Q: What are the two sequences?

A: The target is [ribosomal protein bS18]-alanine N-acetyltransferase from Gammaproteobacteria: MKGSELCFRRMTLADIKWVMKVEREVYQFPWTDKIFNDCIRVGYHCWLALHQQHIVGHAVISVTAGESHMLNLSIAREHQRKGYGRQFIEFLIDEARERNAQTMLLEVRPSNAAAINCYNSAGFNEIGCRKDYYPAPEGREDALLFARQISQPADLHNS

The starting binder is a nanobody, numbered sequentially along its chain: EVQLVESGGGLVQPGGSLRLSCTASGMISFNQIFGWYRQAPGNQRELAATIGYGGSTDYADSVKGRFTISRDKNTVYLQMNSLKPEDTAVYYCHLRELRQGESPIEYWGQGTQVTVSS

A model of the two together, with the target as the first chain:
């Protein structure tokens, strides 16, 4: 029962106004409410993390064709550095695995050391880079590409 | 870089049908949402239909029941039936690439004219 402090549930359209409070707080260039609306309506897996019935974070993942992509992962500022990001990542990995994903992928800014440390501790490894992918105050910043194998160990030896 | 190429526009009588297509050059990923927007002269561009990677669809009320969006690999289609003069517009293929920690990347086609006239 890992994650006894957090519960998880599906994001609904009614949640978006609260999701946007966190999103605007965490990111310089946040997603809009329309983007979250579209993600729900077109079938991405949109989740909330809750502590004692209060929203502490949200995430959006895609799962298809044996791959999953972590498209958004956000923890409210006042709830950061409490291990909640790691608990959420493990939940999302389990969700993707149950939907037959073999790999989970994500992009992250090199300047986001906290996120990188969290992804490394969760078993993600850097597999590449997208040059000048993100805007930045002083020009552009690369995206680091991270991946984790999330299939059963037997699948990893099938070569 | 993704590029979008539309085709299938033209002139049609009221009540007729057209099928628009849009092909994305480049890799299709799990973080992309396709859509069709339209813009009549003097108006703002408005959403007509969207389709997510998994195939779920959403439509504007003004076209629901008459238009159908579908996808085959890197090509998205808009089947337009029971066309009305008010459907006359330039139709734009749209692709939104979601990304973590930043606003999405938006790609637009050049547009294809649909004219519904007797």
């Amino acid at each position: 029962m890992k994650g006894s402090e957090l519960c998880f549930r599906r994001m609904t359209l009614a949640d978006i106004k609260w999701v946007m409070k966190v999103e605007r707080e965490v990111y310089q260039f946040p997603w809009t409410d329309k983007i979250f609306n579209d993600c729900i309506r077109v079938g991405y897996h949109c989740w909330l993390a809750l502590h004692q019935q209060h929203i502490v974070g949200h995430a959006v993942i895609s799962v298809t064709a044996g791959e999953s992509h972590m498209l958004n992962l956000s923890i409210a500022r006042e709830h950061q550095r409490k291990g909640y990001g790691r608990q959420f990542i493990e939940f999302l990995i389990d969700e993707a695995r149950e939907r037959n994903a073999q790999t989970m992928l994500l992009e992250v800014r090199p300047s986001n050391a906290a996120a990188i440390n969290c992804y490394n501790s969760a078993g993600f490894n850097e597999i590449g880079c997208r040059k000048d992918y993100y805007p930045a105050p002083e020009g552009r910043e690369d995206a680091l590409l991270f991946a984790r194998q999330i299939s059963q160990p037997a699948d990893l030896h099938n070569s | 870089e993704v590029q979008l190429v539309e085709s299938g526009g033209g002139l049609v009588q009221p009540g007729g049908s057209l099928r628009l297509s849009c092909t994305a050059s480049g890799m299709i990923s799990f973080n992309q949402i396709f859509g069709w927007y339209r813009q009549a002269p003097g108006n703002q561009r408005e959403l007509a239909a969207t389709i997510g990677y998994g195939g779920s669809t959403d439509y504007a009320d003004s076209v629901k029941g008459r238009f159908t969006i579908s996808r085959d690999k890197n090509t998205v289609y808009l089947q337009m039936n029971s066309l009305k003069p008010e459907d006359t517009a330039v139709y734009y293929c749209h692709l939104r690439e979601l990304r973590q920690g930043e606003s999405p990347i938006e790609y637009w086609g050049q547009g294809t004219q649909v004219t519904v006239s007797s």

All structures and binding effects here are computed, not measured.

Q: Where does the nanobody sit?

A: Its CDR3 reaches among target Trp31, Leu71, Tyr119, Tyr133 and Tyr134. CDR1 lies by target Tyr44 and Thr64, and CDR2 by the helix bearing Asp38, Arg41 and Val42. Binder Arg96 and Asp58 form salt bridges with target Asp38 and Arg41, respectively. The baseline for each mutant is the best design so far, initially this one.

Q: What does R99S do in CDR3?

A: Binder Arg99 rests against target Tyr133 and hydrogen-bonds to its backbone, close to the like charge of target Arg140. With serine, predicted binding is much weaker. The main-chain bond to target Trp31 survives, but serine seems too short to reach the Tyr133 backbone.

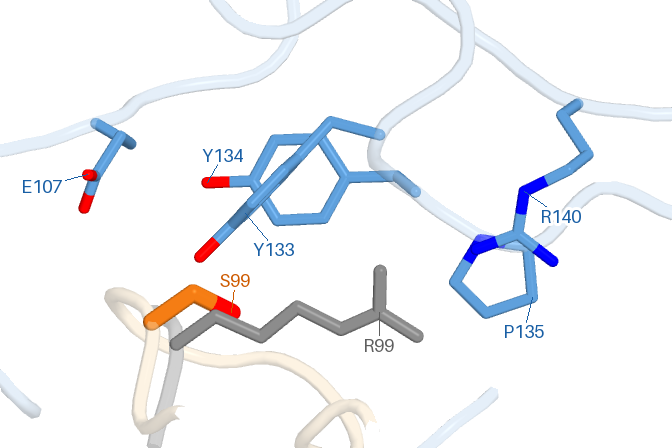
R99S near target Tyr133 and Arg140, with the old side chain gray, the new one orange and target residues blue. Each close-up shows one of several predicted models, with close polar atoms joined by dashes; the text counts only contacts that most of the models share.

Q: And G101N, in the same loop?

A: Binder Gly101 only grazes target Tyr27 and Arg109. The mutant ranks about the same, so the baseline stays. Asparagine hydrogen-bonds to Tyr27 and the backbone of target Leu71 and Leu73, but losses elsewhere, including binder Gln32's bond to target Tyr44, may offset that.

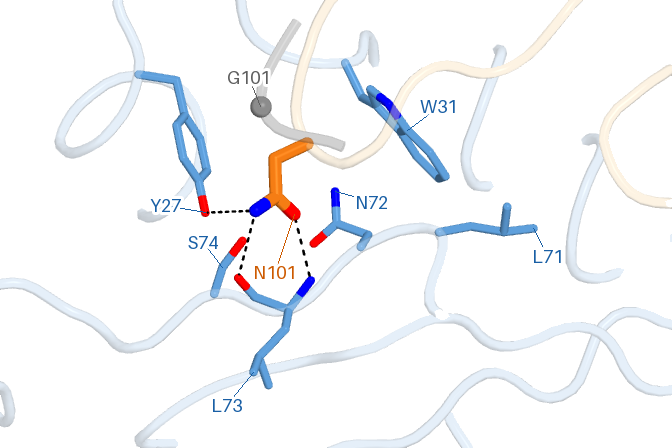
G101N with target Tyr27, Leu71, Asn72 and Leu73.

Q: What about F30L in CDR1?

A: Binder Phe30 lies against target Thr64, Ala65 and Glu67. Predicted binding is essentially unchanged, and phenylalanine stays. Leucine keeps Thr64 and Glu67 and reaches target Ser68 and His69, suggesting that an aromatic ring is optional here.

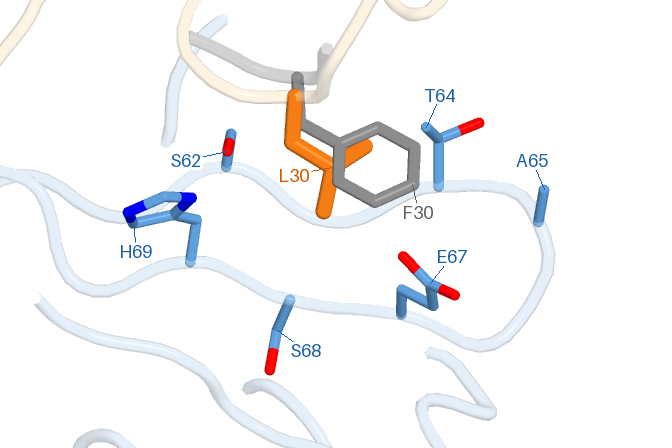
F30L with target Thr64, Glu67, Ser68 and His69.

Q: How does F30W+Q100H fare?

A: Alongside the Phe30 replacement, this changes CDR3's Gln100, which touches target Leu71 and hydrogen-bonds to target Tyr119 and the Glu107 backbone. The pair is expected to reduce affinity sharply. Tryptophan shifts to target His69 and Glu107, losing position 30's main-chain bond to target Tyr44. Histidine keeps Tyr119 but trades the Glu107 backbone for that of target Met70. Either larger side chain could be responsible.

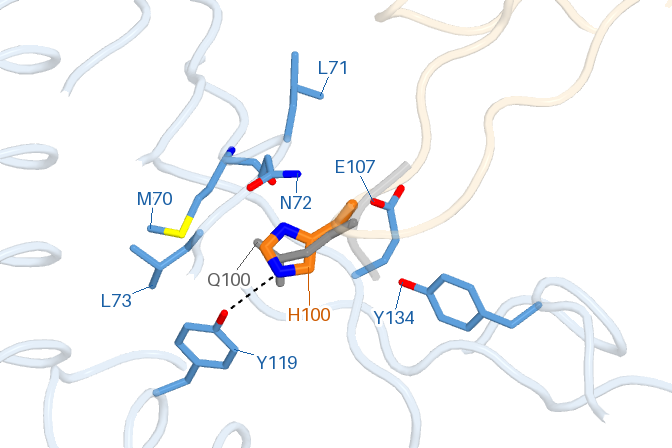
Q100H with target Met70, Leu71, Glu107 and Tyr119.

Q: What happens with I105Y?

A: Binder Ile105, in CDR3, makes only glancing contact with target Tyr133. The mutant ranks worse. Tyrosine hydrogen-bonds to target Arg140 and the Tyr133 backbone, while binder Glu97 loses its links to target Arg130 and Tyr133. The ring may disturb its neighbors, though that is uncertain.

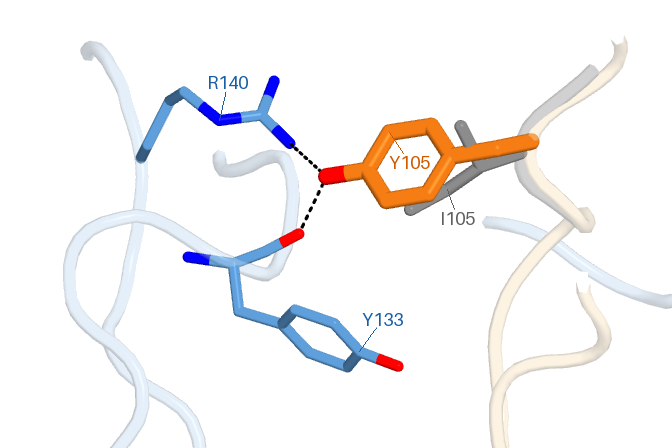
I105Y with target Tyr133 and Arg140.

Q: And S56N in CDR2?

A: Binder Ser56 touches target Val42. This replacement is expected to enhance affinity and joins the baseline. Asparagine keeps Val42 and extends to target Gly43, perhaps covering the end of the helix more fully.

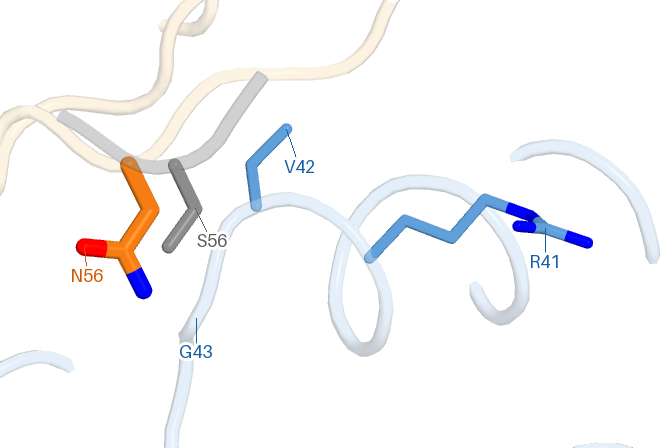
S56N with target Val42 and Gly43.

Q: What does Y53R do nearby?

A: Binder Tyr53 leans on target Tyr44 and Thr64. The ranking hardly moves, so tyrosine stays. Arginine gains a salt bridge with target Glu67 but leaves Tyr44, plausibly an even trade.

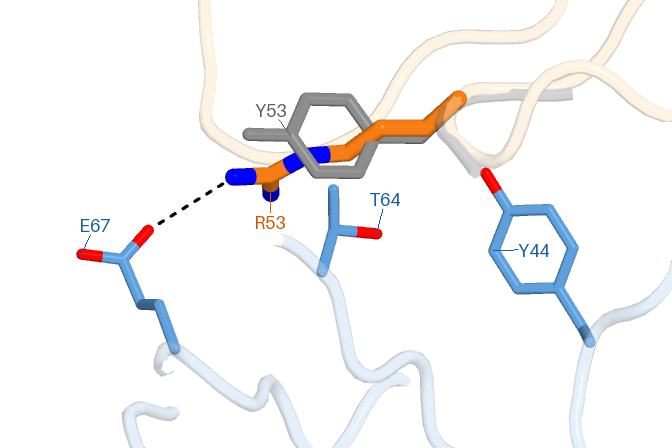
Y53R with target Tyr44, Thr64 and Glu67.

Q: How about Q32L+T50V?

A: In CDR1, Gln32 bonds through its main chain to target Tyr44; in CDR2, Thr50 just brushes target Val42. Predicted binding is weaker. Valine makes closer contact with Val42, but position 32 loses its bond and binder Asn56 leaves target Gly43. Those losses may matter, but the replacements cannot be judged separately.

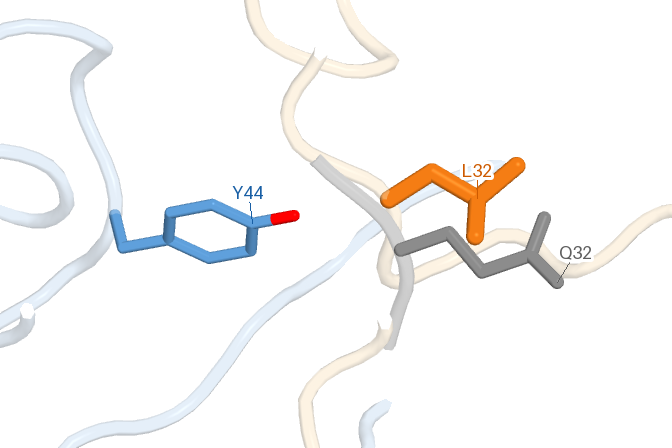
Q32L with target Tyr44.

Q: What does R99L give?

A: In this baseline, binder Arg99 touches target Tyr133 and Tyr134 and bonds to the Tyr133 backbone. The mutant ranks worse. Leucine still touches Tyr133, but its hydrocarbon side chain cannot donate a hydrogen bond, a likely cost.

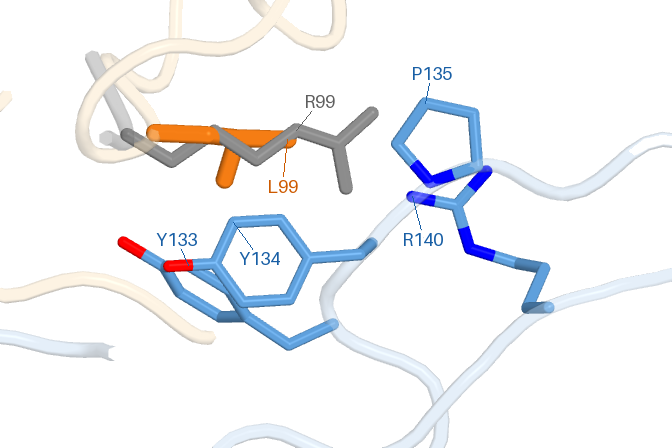
R99L with target Tyr133 and Tyr134.

Q: And R99V?

A: It replaces the same arginine, with the same tyrosine contacts. A large drop in affinity is expected. Valine touches both tyrosines yet lacks the bond to the Tyr133 backbone, and binder Gln100 loses its bond to target Tyr134. Nonpolar contact alone seems insufficient.

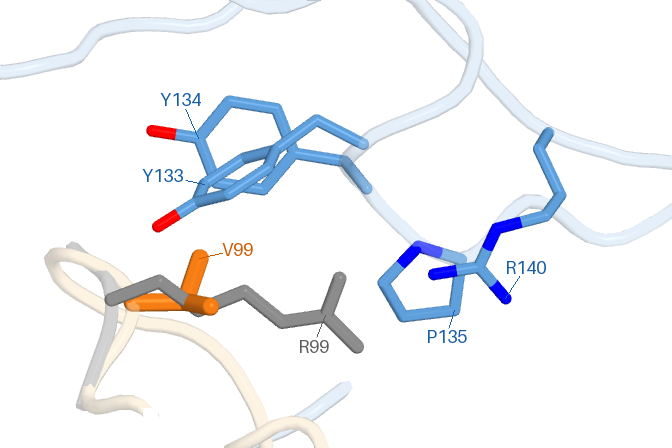
R99V with target Tyr133, Tyr134 and Pro135.

Q: What about R99P?

A: Besides its side-chain contacts, binder Arg99 has that main-chain bond to target Trp31. The mutant ranks far worse, and the prediction yields no reliable arrangement to read contacts from. Proline lacks a backbone NH and restricts the loop, either of which might contribute.

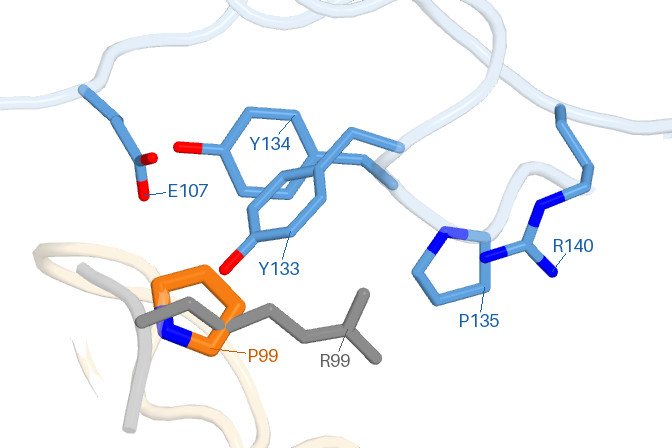
R99P with target Tyr133, Tyr134 and Arg140.

Q: How does E102S fare in CDR3?

A: Binder Glu102 forms a salt bridge with target Arg109 and touches target Phe29, Tyr134 and Pro135. Predicted binding is stronger, and this mutant becomes the baseline. Serine keeps Tyr134, Pro135 and the main-chain bond to target Trp31, while binder Asn31 gains contacts with target Ser62 and His69. The salt bridge goes, as do binder Glu97's links to target Arg130 and Tyr133, so these look dispensable. A smaller, neutral residue may settle more easily here.

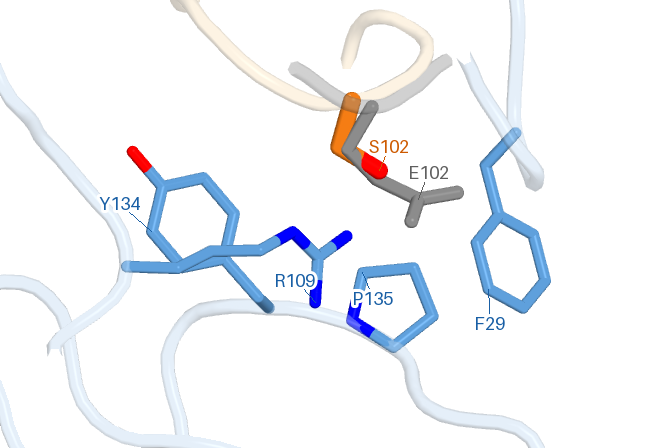
E102S with target Phe29, Arg109, Tyr134 and Pro135.

Q: What comes of G52N+G101E?

A: CDR2's Gly52 scarcely meets target Val42, and CDR3's Gly101 bonds through its main chain to target Arg109. The pair ranks about level and is not kept. Asparagine bonds to the Val42 backbone; glutamate gains a salt bridge with Arg109 and a bond to target Asn112. The cost of shedding water from these polar groups may cancel the gains.

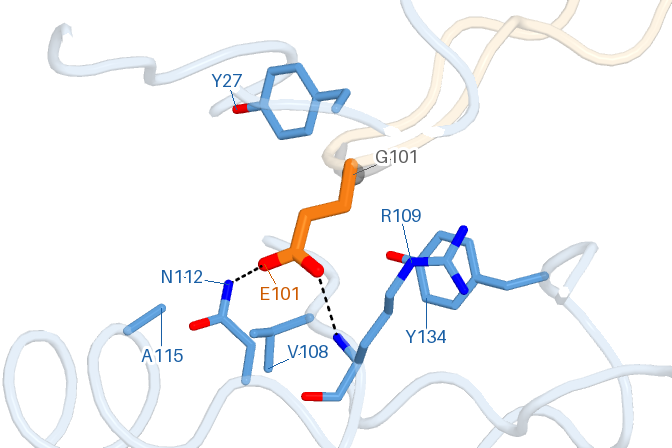
G101E with target Tyr27, Arg109 and Asn112.

Q: What does R99L do on this baseline?

A: Binder Arg99 still touches target Tyr133 and bonds to its backbone. This time predicted binding is far weaker. Leucine contacts target Tyr133 and Tyr134, but the bond to that backbone is missing, as in every interpretable replacement here, which suggests it matters.

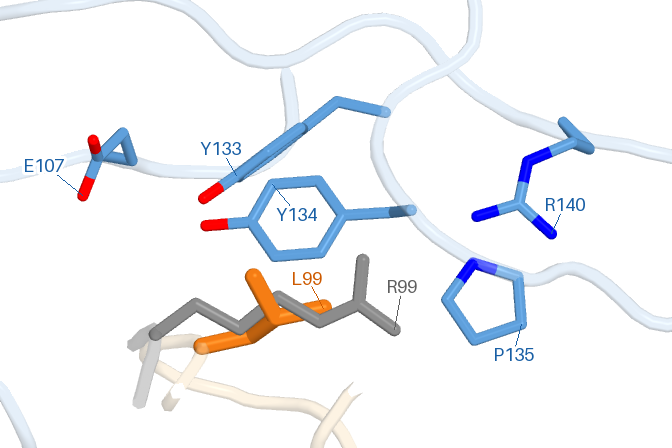
R99L with target Tyr133, Tyr134 and Arg140.

Q: And N56L?

A: Binder Asn56 now touches target Val42 and hydrogen-bonds to its backbone. Little change in affinity is expected, and asparagine stays. Leucine keeps the contact without the bond, so covering Val42 may count for more than polarity.

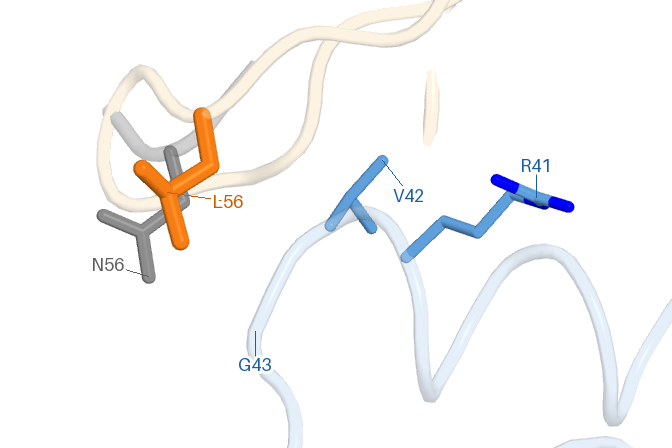
N56L with target Arg41, Val42 and Gly43.

Q: What about T50L+Y53P in CDR2?

A: Binder Thr50 is at the fringe of target Val42, and binder Tyr53 touches target Thr64. The mutant ranks far better and becomes the baseline. Leucine fits against target Asp38 and Val42, proline meets target Tyr44, and the binder's framework Tyr37 gains a hydrogen bond to target Lys34. Closer nonpolar packing and a stiffer loop are plausible reasons, but neither replacement can be credited alone.

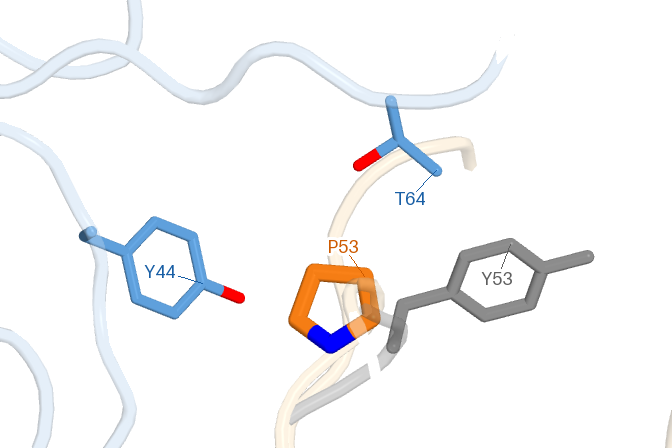
Y53P with target Tyr44 and Thr64.

Q: Which design is best overall?

A: The one carrying T50L+Y53P+S56N+E102S, which ranks far better than the start and has a confidently predicted interface: EVQLVESGGGLVQPGGSLRLSCTASGMISFNQIFGWYRQAPGNQRELAALIGPGGNTDYADSVKGRFTISRDKNTVYLQMNSLKPEDTAVYYCHLRELRQGSSPIEYWGQGTQVTVSS

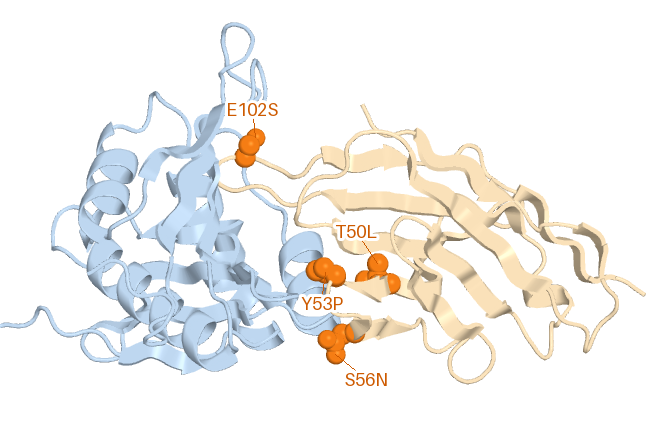
The final complex, with the target pale blue, the binder pale orange and side chains that differ from the start as orange spheres.

Q: So what does this target want from a binder?

A: In CDR3, the predictions favor Arg99 bonding to the target's Tyr133 backbone, despite nearby Arg140, and a small, neutral serine at 102. The best design also keeps binder Leu98 against target Trp31 and Tyr44, binder Gln100 bonded to target Tyr119, and the salt bridges from binder Arg96 and Asp58, though no mutant tests these individually.

Around target Val42 and Tyr44, they favor binder Leu50 together with Pro53, and asparagine or leucine at 56. Binder position 30 accepts phenylalanine or leucine.

They disfavor short or nonpolar residues at 99, tyrosine at 105, and the pairs F30W+Q100H and Q32L+T50V. Extra salt bridges to target Glu67 or Arg109 bring no clear predicted gain.